The target was the helicase C-terminal domain of the ATP-dependent RNA helicase DHH1 from Encephalitozoon cuniculi.

Target sequence: GVKQFYTYVKPSEKLLCLKSLLLRLSINQCVIFCNSIKTVELLAMKITEMGLPSYFIHSKMAQEDRNIVFHNFLKGKCKILVATDLITRGVDAPNTNYVINFDISKSPESYLHRIGRAGRFGAPGVAISLVTTEEKEMLMDIEAKLGKEISPLSDKGLSRLH

Starting minibinder: SLEFSLFEYVKFYLKQALDIYSGIIEEKDFKKTMEIVKSAENSEELKEAHEKVTKILSGKEHKELRKEMAKYIKELD

In silico complex, binder last:
């Protein structure tokens, strides 16, 4: 199983929240999902500026480039991969222990595909979603699809993930 | 929306291009070119770094990546 959490944030607070999470979590490797190409590119740059090696993948990249970047991620050349939903379907990322939805997915099905990138190799994976007020309805749709509630991320919960 | 410096964005993009294609670059050339990119402090130096990256990749990079890099470089003016 994958442990699933969310936290409510204002859109303007998402980057600060993400940076705080990345500094506090015990990340082996992490995939961060965004819904727009420009957000993916800029976020990868900001994370790299923090000193965390990161790459990006999105739909405007040729498939061959996407394969190269993903292969490099699997080899451990970067700690963080920032992506849209069009990344490698069915390919395992065994060292990924965190998935972060910087933007909640546009459908429950996409959400399930995203979180399937964590927890592959016997250790529990963790998925954390940053949710705005405007994205609350999608969170509820995802919970309905799962048949269970997703837990809010708390300070105690965050500490226990370390 | 995210705020960014076009200069820092271009610099990041050049570093990523070198990392993506590092497997086809001799180690000495990779290290030297990466240092040139990292050390660029103004648009003129960054344009020189772009020319070095373009030459060392020698057209082996995908057309889409090359086009995006050229677009960002032109916007520095």
């Amino acid at each position: 199983g994958v442990k699933q959490f969310y936290t409510y944030v204002k859109p303007s607070e998402k980057l600060l929240c993400l940076k705080s999470l990345l500094l506090r979590l015990s990340i082996n490797q992490c995939v961060i999902f965004c819904n727009s190409i420009k957000t993916v590119e800029l976020l990868a740059m900001k994370i790299t500026e923090m000193g965390l090696p990161s790459y990006f993948i999105h739909s405007k990249m040729a498939q061959e480039d996407r394969n190269i970047v993903f292969h490099n991620f699997l080899k451990g050349k970067c700690k963080i991969l920032v992506a849209t939903d069009l990344i490698t379907r069915g390919v395992d990322a065994p060292n990924t222990n965190y998935v972060i939805n910087f933007d909640i997915s546009k459908s429950p099905e996409s959400y399930l595909h995203r979180i399937g990138r964590a927890g592959r190799f016997g250790a529990p994976g963790v998925a954390i979603s940053l949710v705005t007020t405007e994205e609350k309805e999608m969170l509820m749709d995802i919970e309905a699809k799962l048949g269970k509630e997703i837990s809010p991320l708390s300070d105690k919960g965050l500490s226990r993930l370390h | 929306s995210l705020e960014f410096s076009l200069f820092e964005y271009v610099k990041f993009y050049l570093k990523q291009a070198l990392d993506i294609y590092s497997g086809i670059i001799e180690e000495k050339d990779f290290k030297k070119t990466m240092e040139i990119v990292k050390s660029a402090e103004n648009s003129e130096e960054l344009k020189e770094a772009h020319e070095k990256v373009t030459k060392i990749l020698s057209g082996k990079e995908h057309k889409e990546l090359r086009k995006e890099m050229a677009k960002y470089i032109k916007e520095l003016d």

All structures and all effects of sequence changes were computed by a prediction model, not measured.

In the first round, Y13K appeared to improve predicted binding greatly. The tyrosine, in the binder's first helix, had rested against target F56. Lysine kept that contact and added a salt bridge to target E41, probably because its flexible chain could lie along the ring while placing a compact charge beside the acid. This variant became the incumbent, the design on which further replacements were made.

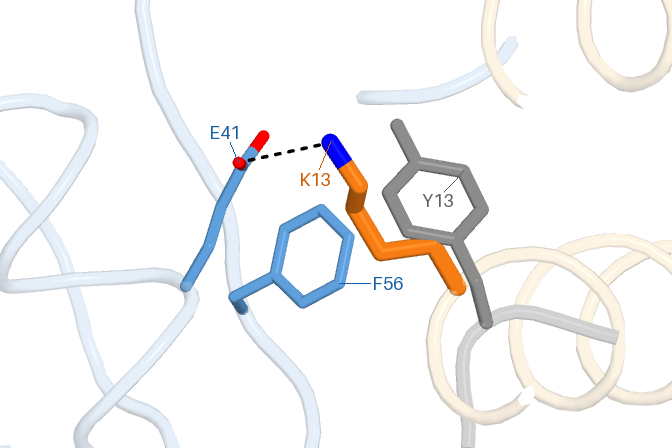
Y13K beside target E41 and F56, with the old side chain gray, the new one orange and target residues blue. Throughout, dashed lines are the polar contacts of just the one model drawn; some don't hold up in repeat predictions, and the text doesn't count them.

The Y9W variant, modelled with the target, was seemingly a much weaker binder than the incumbent. Y9, also in helix 1, had lain against target K38, E41 and L42 and hydrogen-bonded to E41. With tryptophan the binder could not be placed reliably, which suggested that the double ring was too bulky for this site.

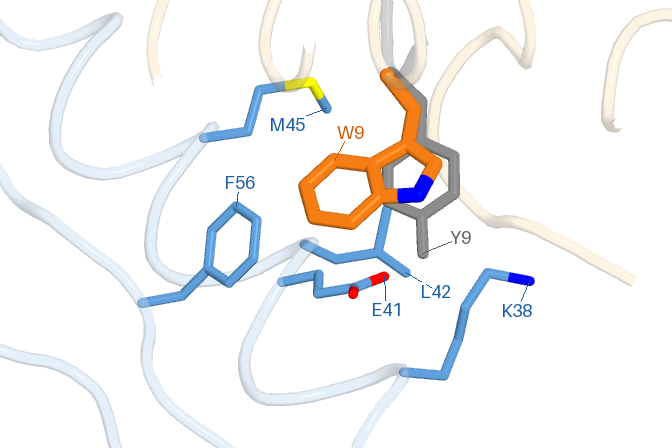
Y9W laid onto the incumbent's pose, with target K38, E41, L42 and M45.

What F12I did to predicted binding was weaken it sharply. From helix 1, F12 had covered a largely nonpolar patch formed by target A44, M45, T48 and F56. The variant had no dependable pose. Isoleucine is also hydrophobic, but its shorter, branched shape probably could not span the same surface.

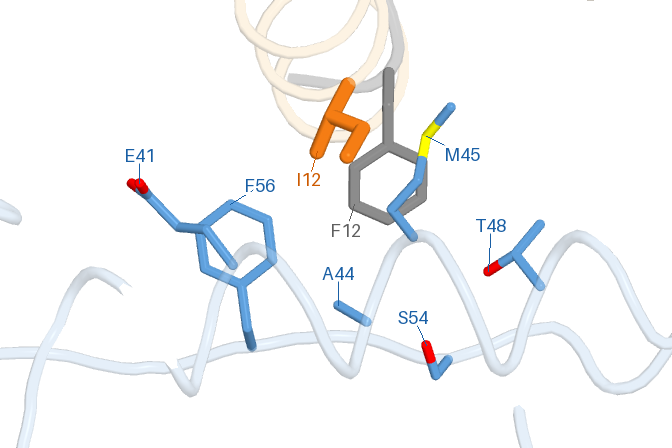
F12I among target A44, M45, T48 and F56.

With E64D in the binder's fourth helix, computed affinity fell far below the incumbent's. The binder's glutamate had sat near a like charge, the target's own E64, whereas aspartate made no consistent contact. Elsewhere, binder I20 lost touch with target Y55 and binder Y9 reached target M45. These small shifts did not explain so large a loss.

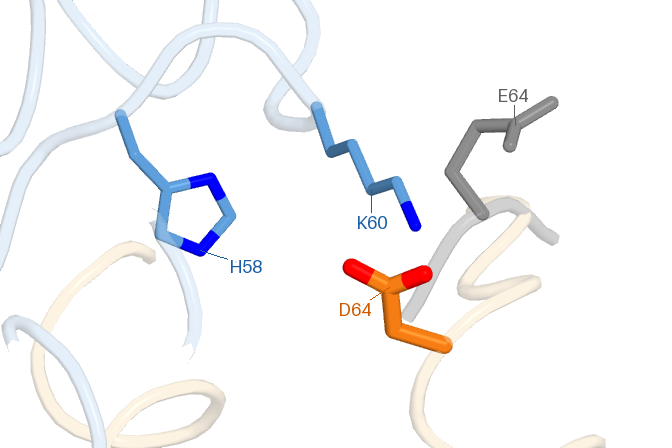
E64D with target H58 and K60, the old binder laid onto the new pose.

L2E appeared to impair modelled binding severely. L2, in the binder's N-terminal loop, had nestled against target L15, L42 and L43, and the glutamate variant gave no trustworthy complex. Three leucines offer a carboxylate nothing in exchange for the water it must shed, a likely reason for the loss.

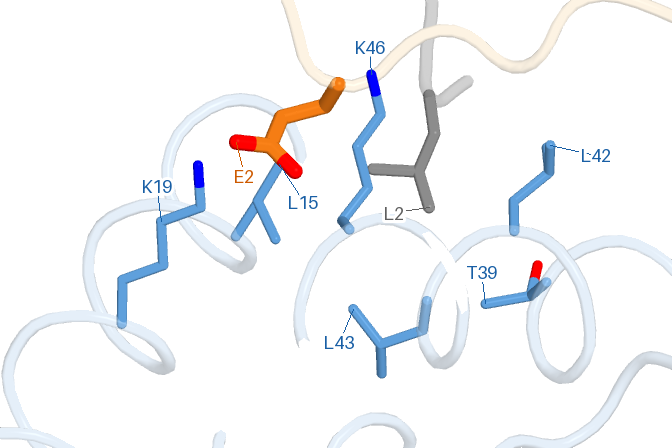
L2E laid onto the incumbent's pose, near target L15, L42 and L43.

Modelled in complex, the Q16K variant seemed a far weaker binder. Q16 in helix 1 had touched target Y55 and F56 and formed a hydrogen bond to the F56 backbone. Lysine left the binder's placement uncertain, perhaps because a charge was poorly tolerated against this aromatic surface.

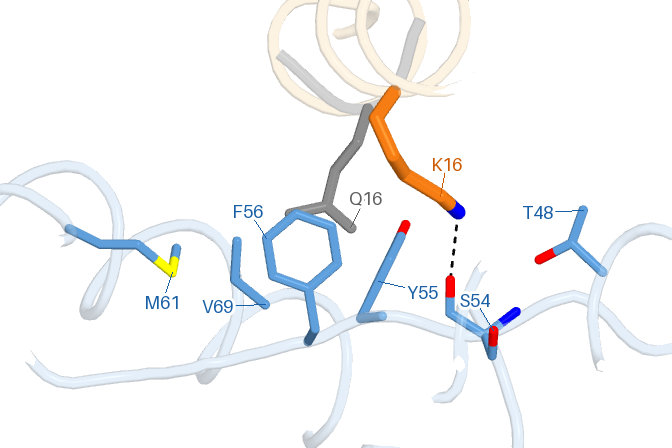
Q16K with target Y55, F56, M61 and V69.

The predicted effect of K13N was to weaken binding greatly. The incumbent's lysine had contacted both E41 and F56 of the target, and no reliable arrangement emerged with asparagine. Being neutral, asparagine could not supply the salt bridge, and it was probably too short to lie along the ring.

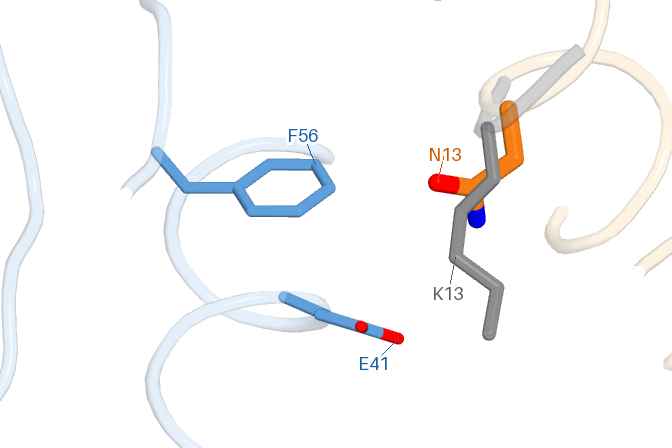
K13N next to target E41 and F56.

With F12R on the binder, expected affinity dropped steeply relative to the incumbent. No credible pose replaced the one in which phenylalanine met target A44, M45, T48 and F56. Arginine has the reach that isoleucine lacked but is charged, so the two results together suggested a need for both size and nonpolar character.

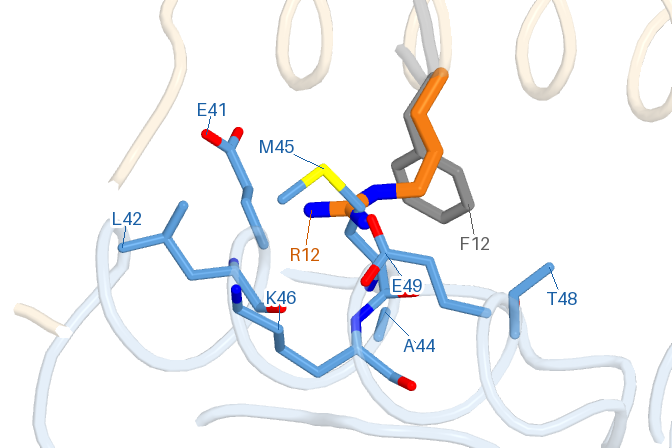
F12R laid onto the incumbent's pose, with target A44, M45, T48 and E49.

K13R appeared to impair predicted binding badly, although arginine kept the salt bridge to target E41 and the contact with F56. Around it, binder F4 and Y9 lost target K38, binder Q16 lost target Y55, and binder E68 came near the like charge of target E41. A positive charge alone was evidently not enough, and the broader guanidinium group may have disturbed the neighbouring fit.

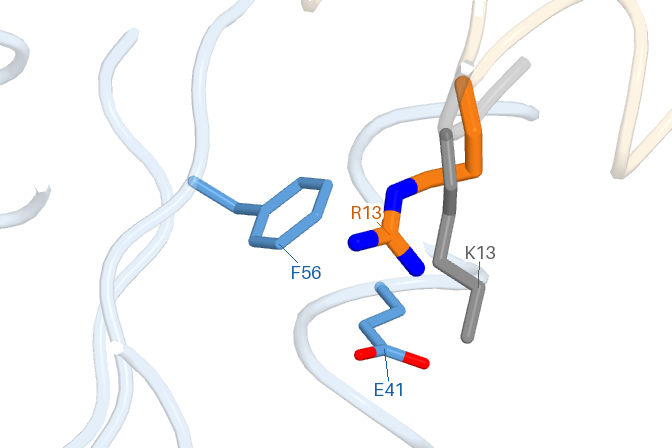
K13R alongside target E41 and F56.

The Q16F variant, as modelled, was seemingly a much stronger binder. Phenylalanine gave up the hydrogen bond to the target backbone but stayed against target Y55 and F56 and extended to M61 and V69. Filling this hydrophobic site probably outweighed the lost polar bond. Among other shifts, binder Y9 gained target M45 and binder E68 came against target D65. The new incumbent carried Y13K/Q16F.

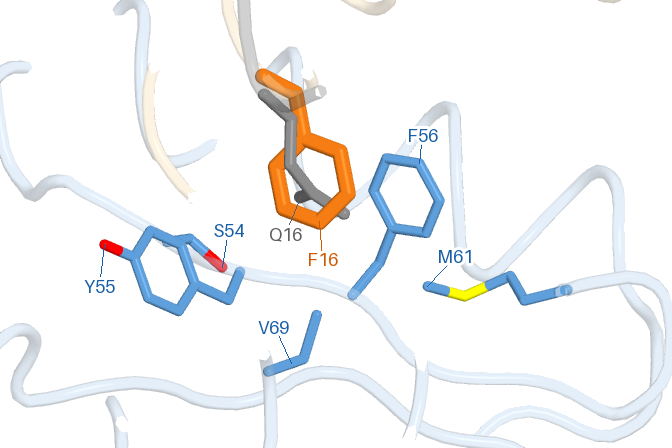
Q16F among target Y55, F56, M61 and V69.

What F4Y did to computed binding was weaken it greatly. F4, in the N-terminal loop, had touched target K38 and L42, while tyrosine retained only L42. Binder Y9 also lost target K38, and binder K13 lost target F56. The added hydroxyl may have been hard to accommodate, shifting the loop and the adjoining helix.

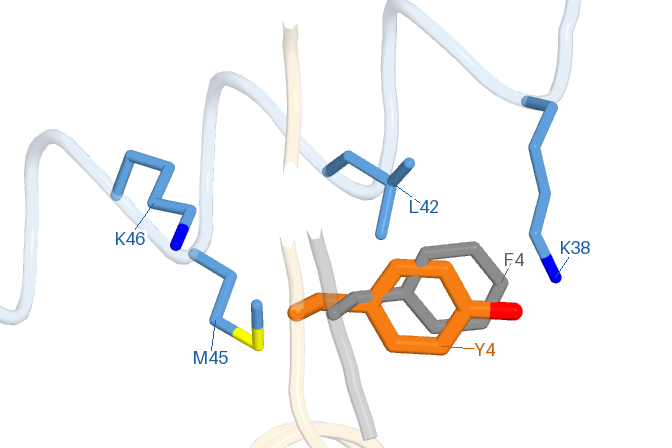
F4Y near target K38, L42, M45 and K46.

With E68L in helix 4, predicted affinity rose above the incumbent's. The glutamate had pressed against target D65, acid against acid. Leucine kept the contact without the charge, so relief of repulsion was the likely benefit. Binder I20 also regained a contact with target I68 that had lapsed with Q16F. The incumbent was now Y13K/Q16F/E68L.

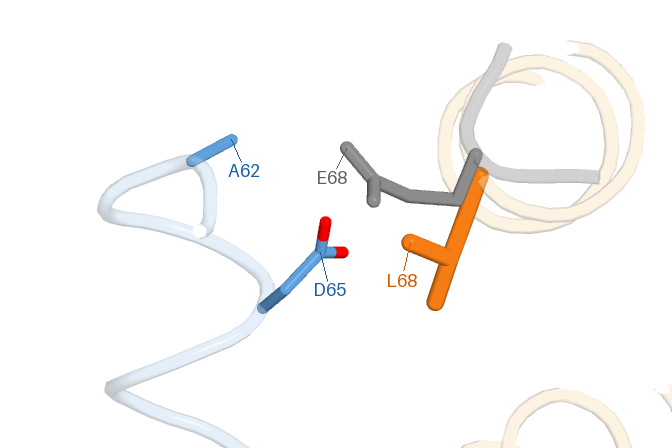
E68L beside target A62 and D65.

Y9L appeared to have little effect on modelled binding, and the incumbent stayed. Leucine lost the tyrosine's contact with target K38 and its hydrogen bond to E41, yet still lay against target E41, L42 and M45. That shared packing seemed to matter more than the ring or its hydroxyl.

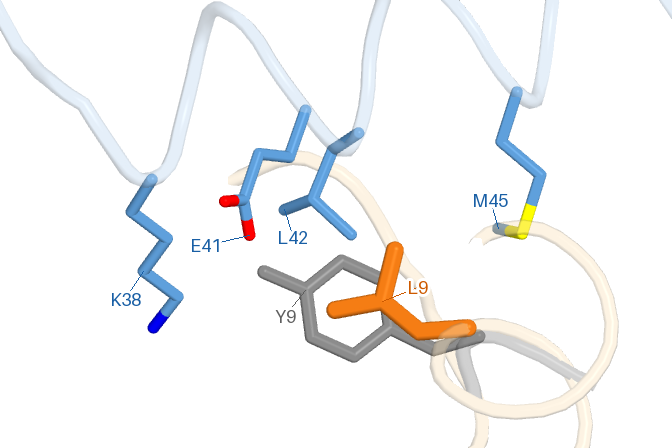
Y9L with target K38, E41, L42 and M45.

The D19I variant, modelled with the target, seemed about equal as a binder and was not kept. D19 in helix 1 had hydrogen-bonded to target Y55 and, through its backbone, to target K77. Isoleucine simply leaned on Y55, while binder S22 lost its bond to K77 and binder F16 lost target M61. The polar bonds may have been worth little in competition with water, or nonpolar contact may have compensated.

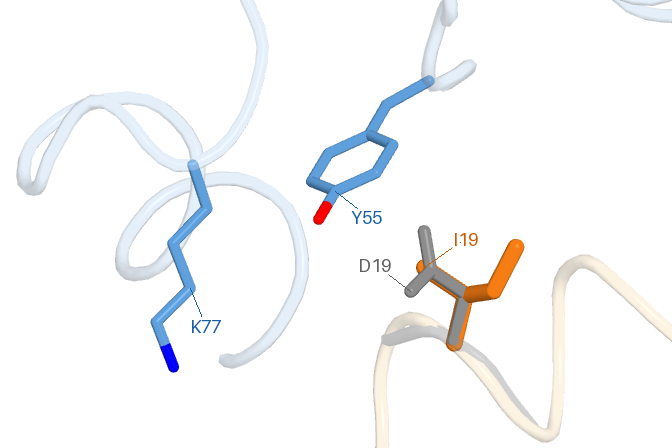
D19I next to target Y55 and K77.

The predicted effect of I20Y was to weaken binding. I20 in helix 1 had fitted against target Y55, I68 and V69. Tyrosine exchanged Y55 for target D65, and the backbone hydrogen bond to target N72 survived. However, binder F16, L68 and K71 lost their respective contacts with target M61, D65 and K60, as though the longer side chain had wedged that side of the interface apart.

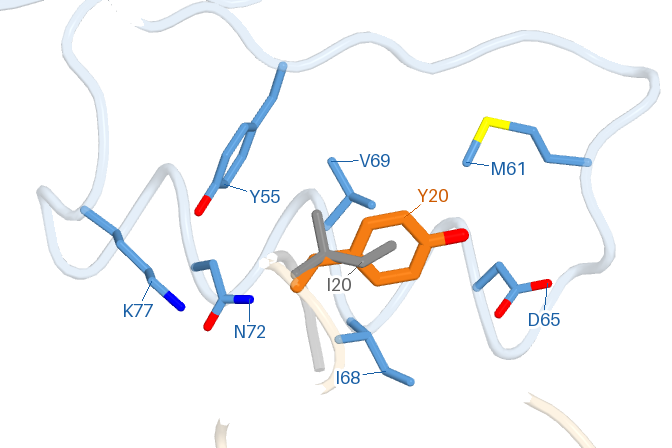
I20Y among target Y55, D65, I68, V69 and N72.

With Y9F on the binder, computed affinity roughly matched the incumbent's, and tyrosine was retained. Like leucine, phenylalanine met target E41, L42 and M45 without the hydrogen bond or the K38 contact. Since only the hydroxyl had been removed, this round gave more direct evidence that it was dispensable.

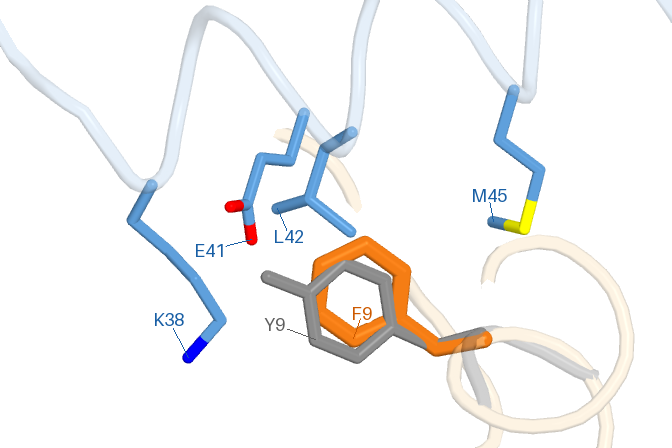
Y9F beside target K38, E41, L42 and M45.

The best design overall was Y13K/Q16F/E68L, which had a confidently modelled interface and was predicted to bind far better than the starting minibinder.

Final sequence: SLEFSLFEYVKFKLKFALDIYSGIIEEKDFKKTMEIVKSAENSEELKEAHEKVTKILSGKEHKELRKLMAKYIKELD

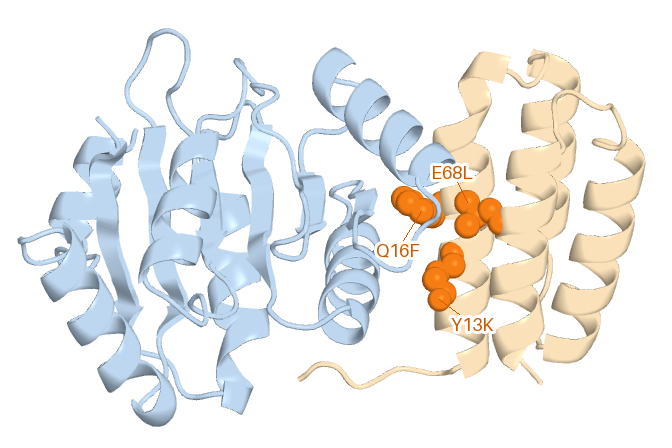
The whole final complex, with the target pale blue, the binder pale orange and the side chains of Y13K/Q16F/E68L as orange spheres.

The predictions favored an interface carried by the binder's N-terminal loop and first helix, with closely fitted hydrophobic side chains. In the loop, these were leucine at position 2 for the target's leucine cluster and phenylalanine at 4 for target K38 and L42. In the helix, they were phenylalanines at 12 and 16, both reaching target F56, and a compact isoleucine at 20 against target Y55, I68 and V69. Position 13 did best with lysine paired to target E41, and arginine was no substitute. Position 9 accepted tyrosine, phenylalanine or leucine, and position 19 aspartate or isoleucine. In helix 4, leucine was preferred at 68 and, for unclear reasons, glutamate over aspartate at 64.

The predictions disfavored charges at binder positions 2, 12 and 16, an acid facing target D65, a smaller side chain at 12 or 13, and extra bulk at 4, 9 or 20.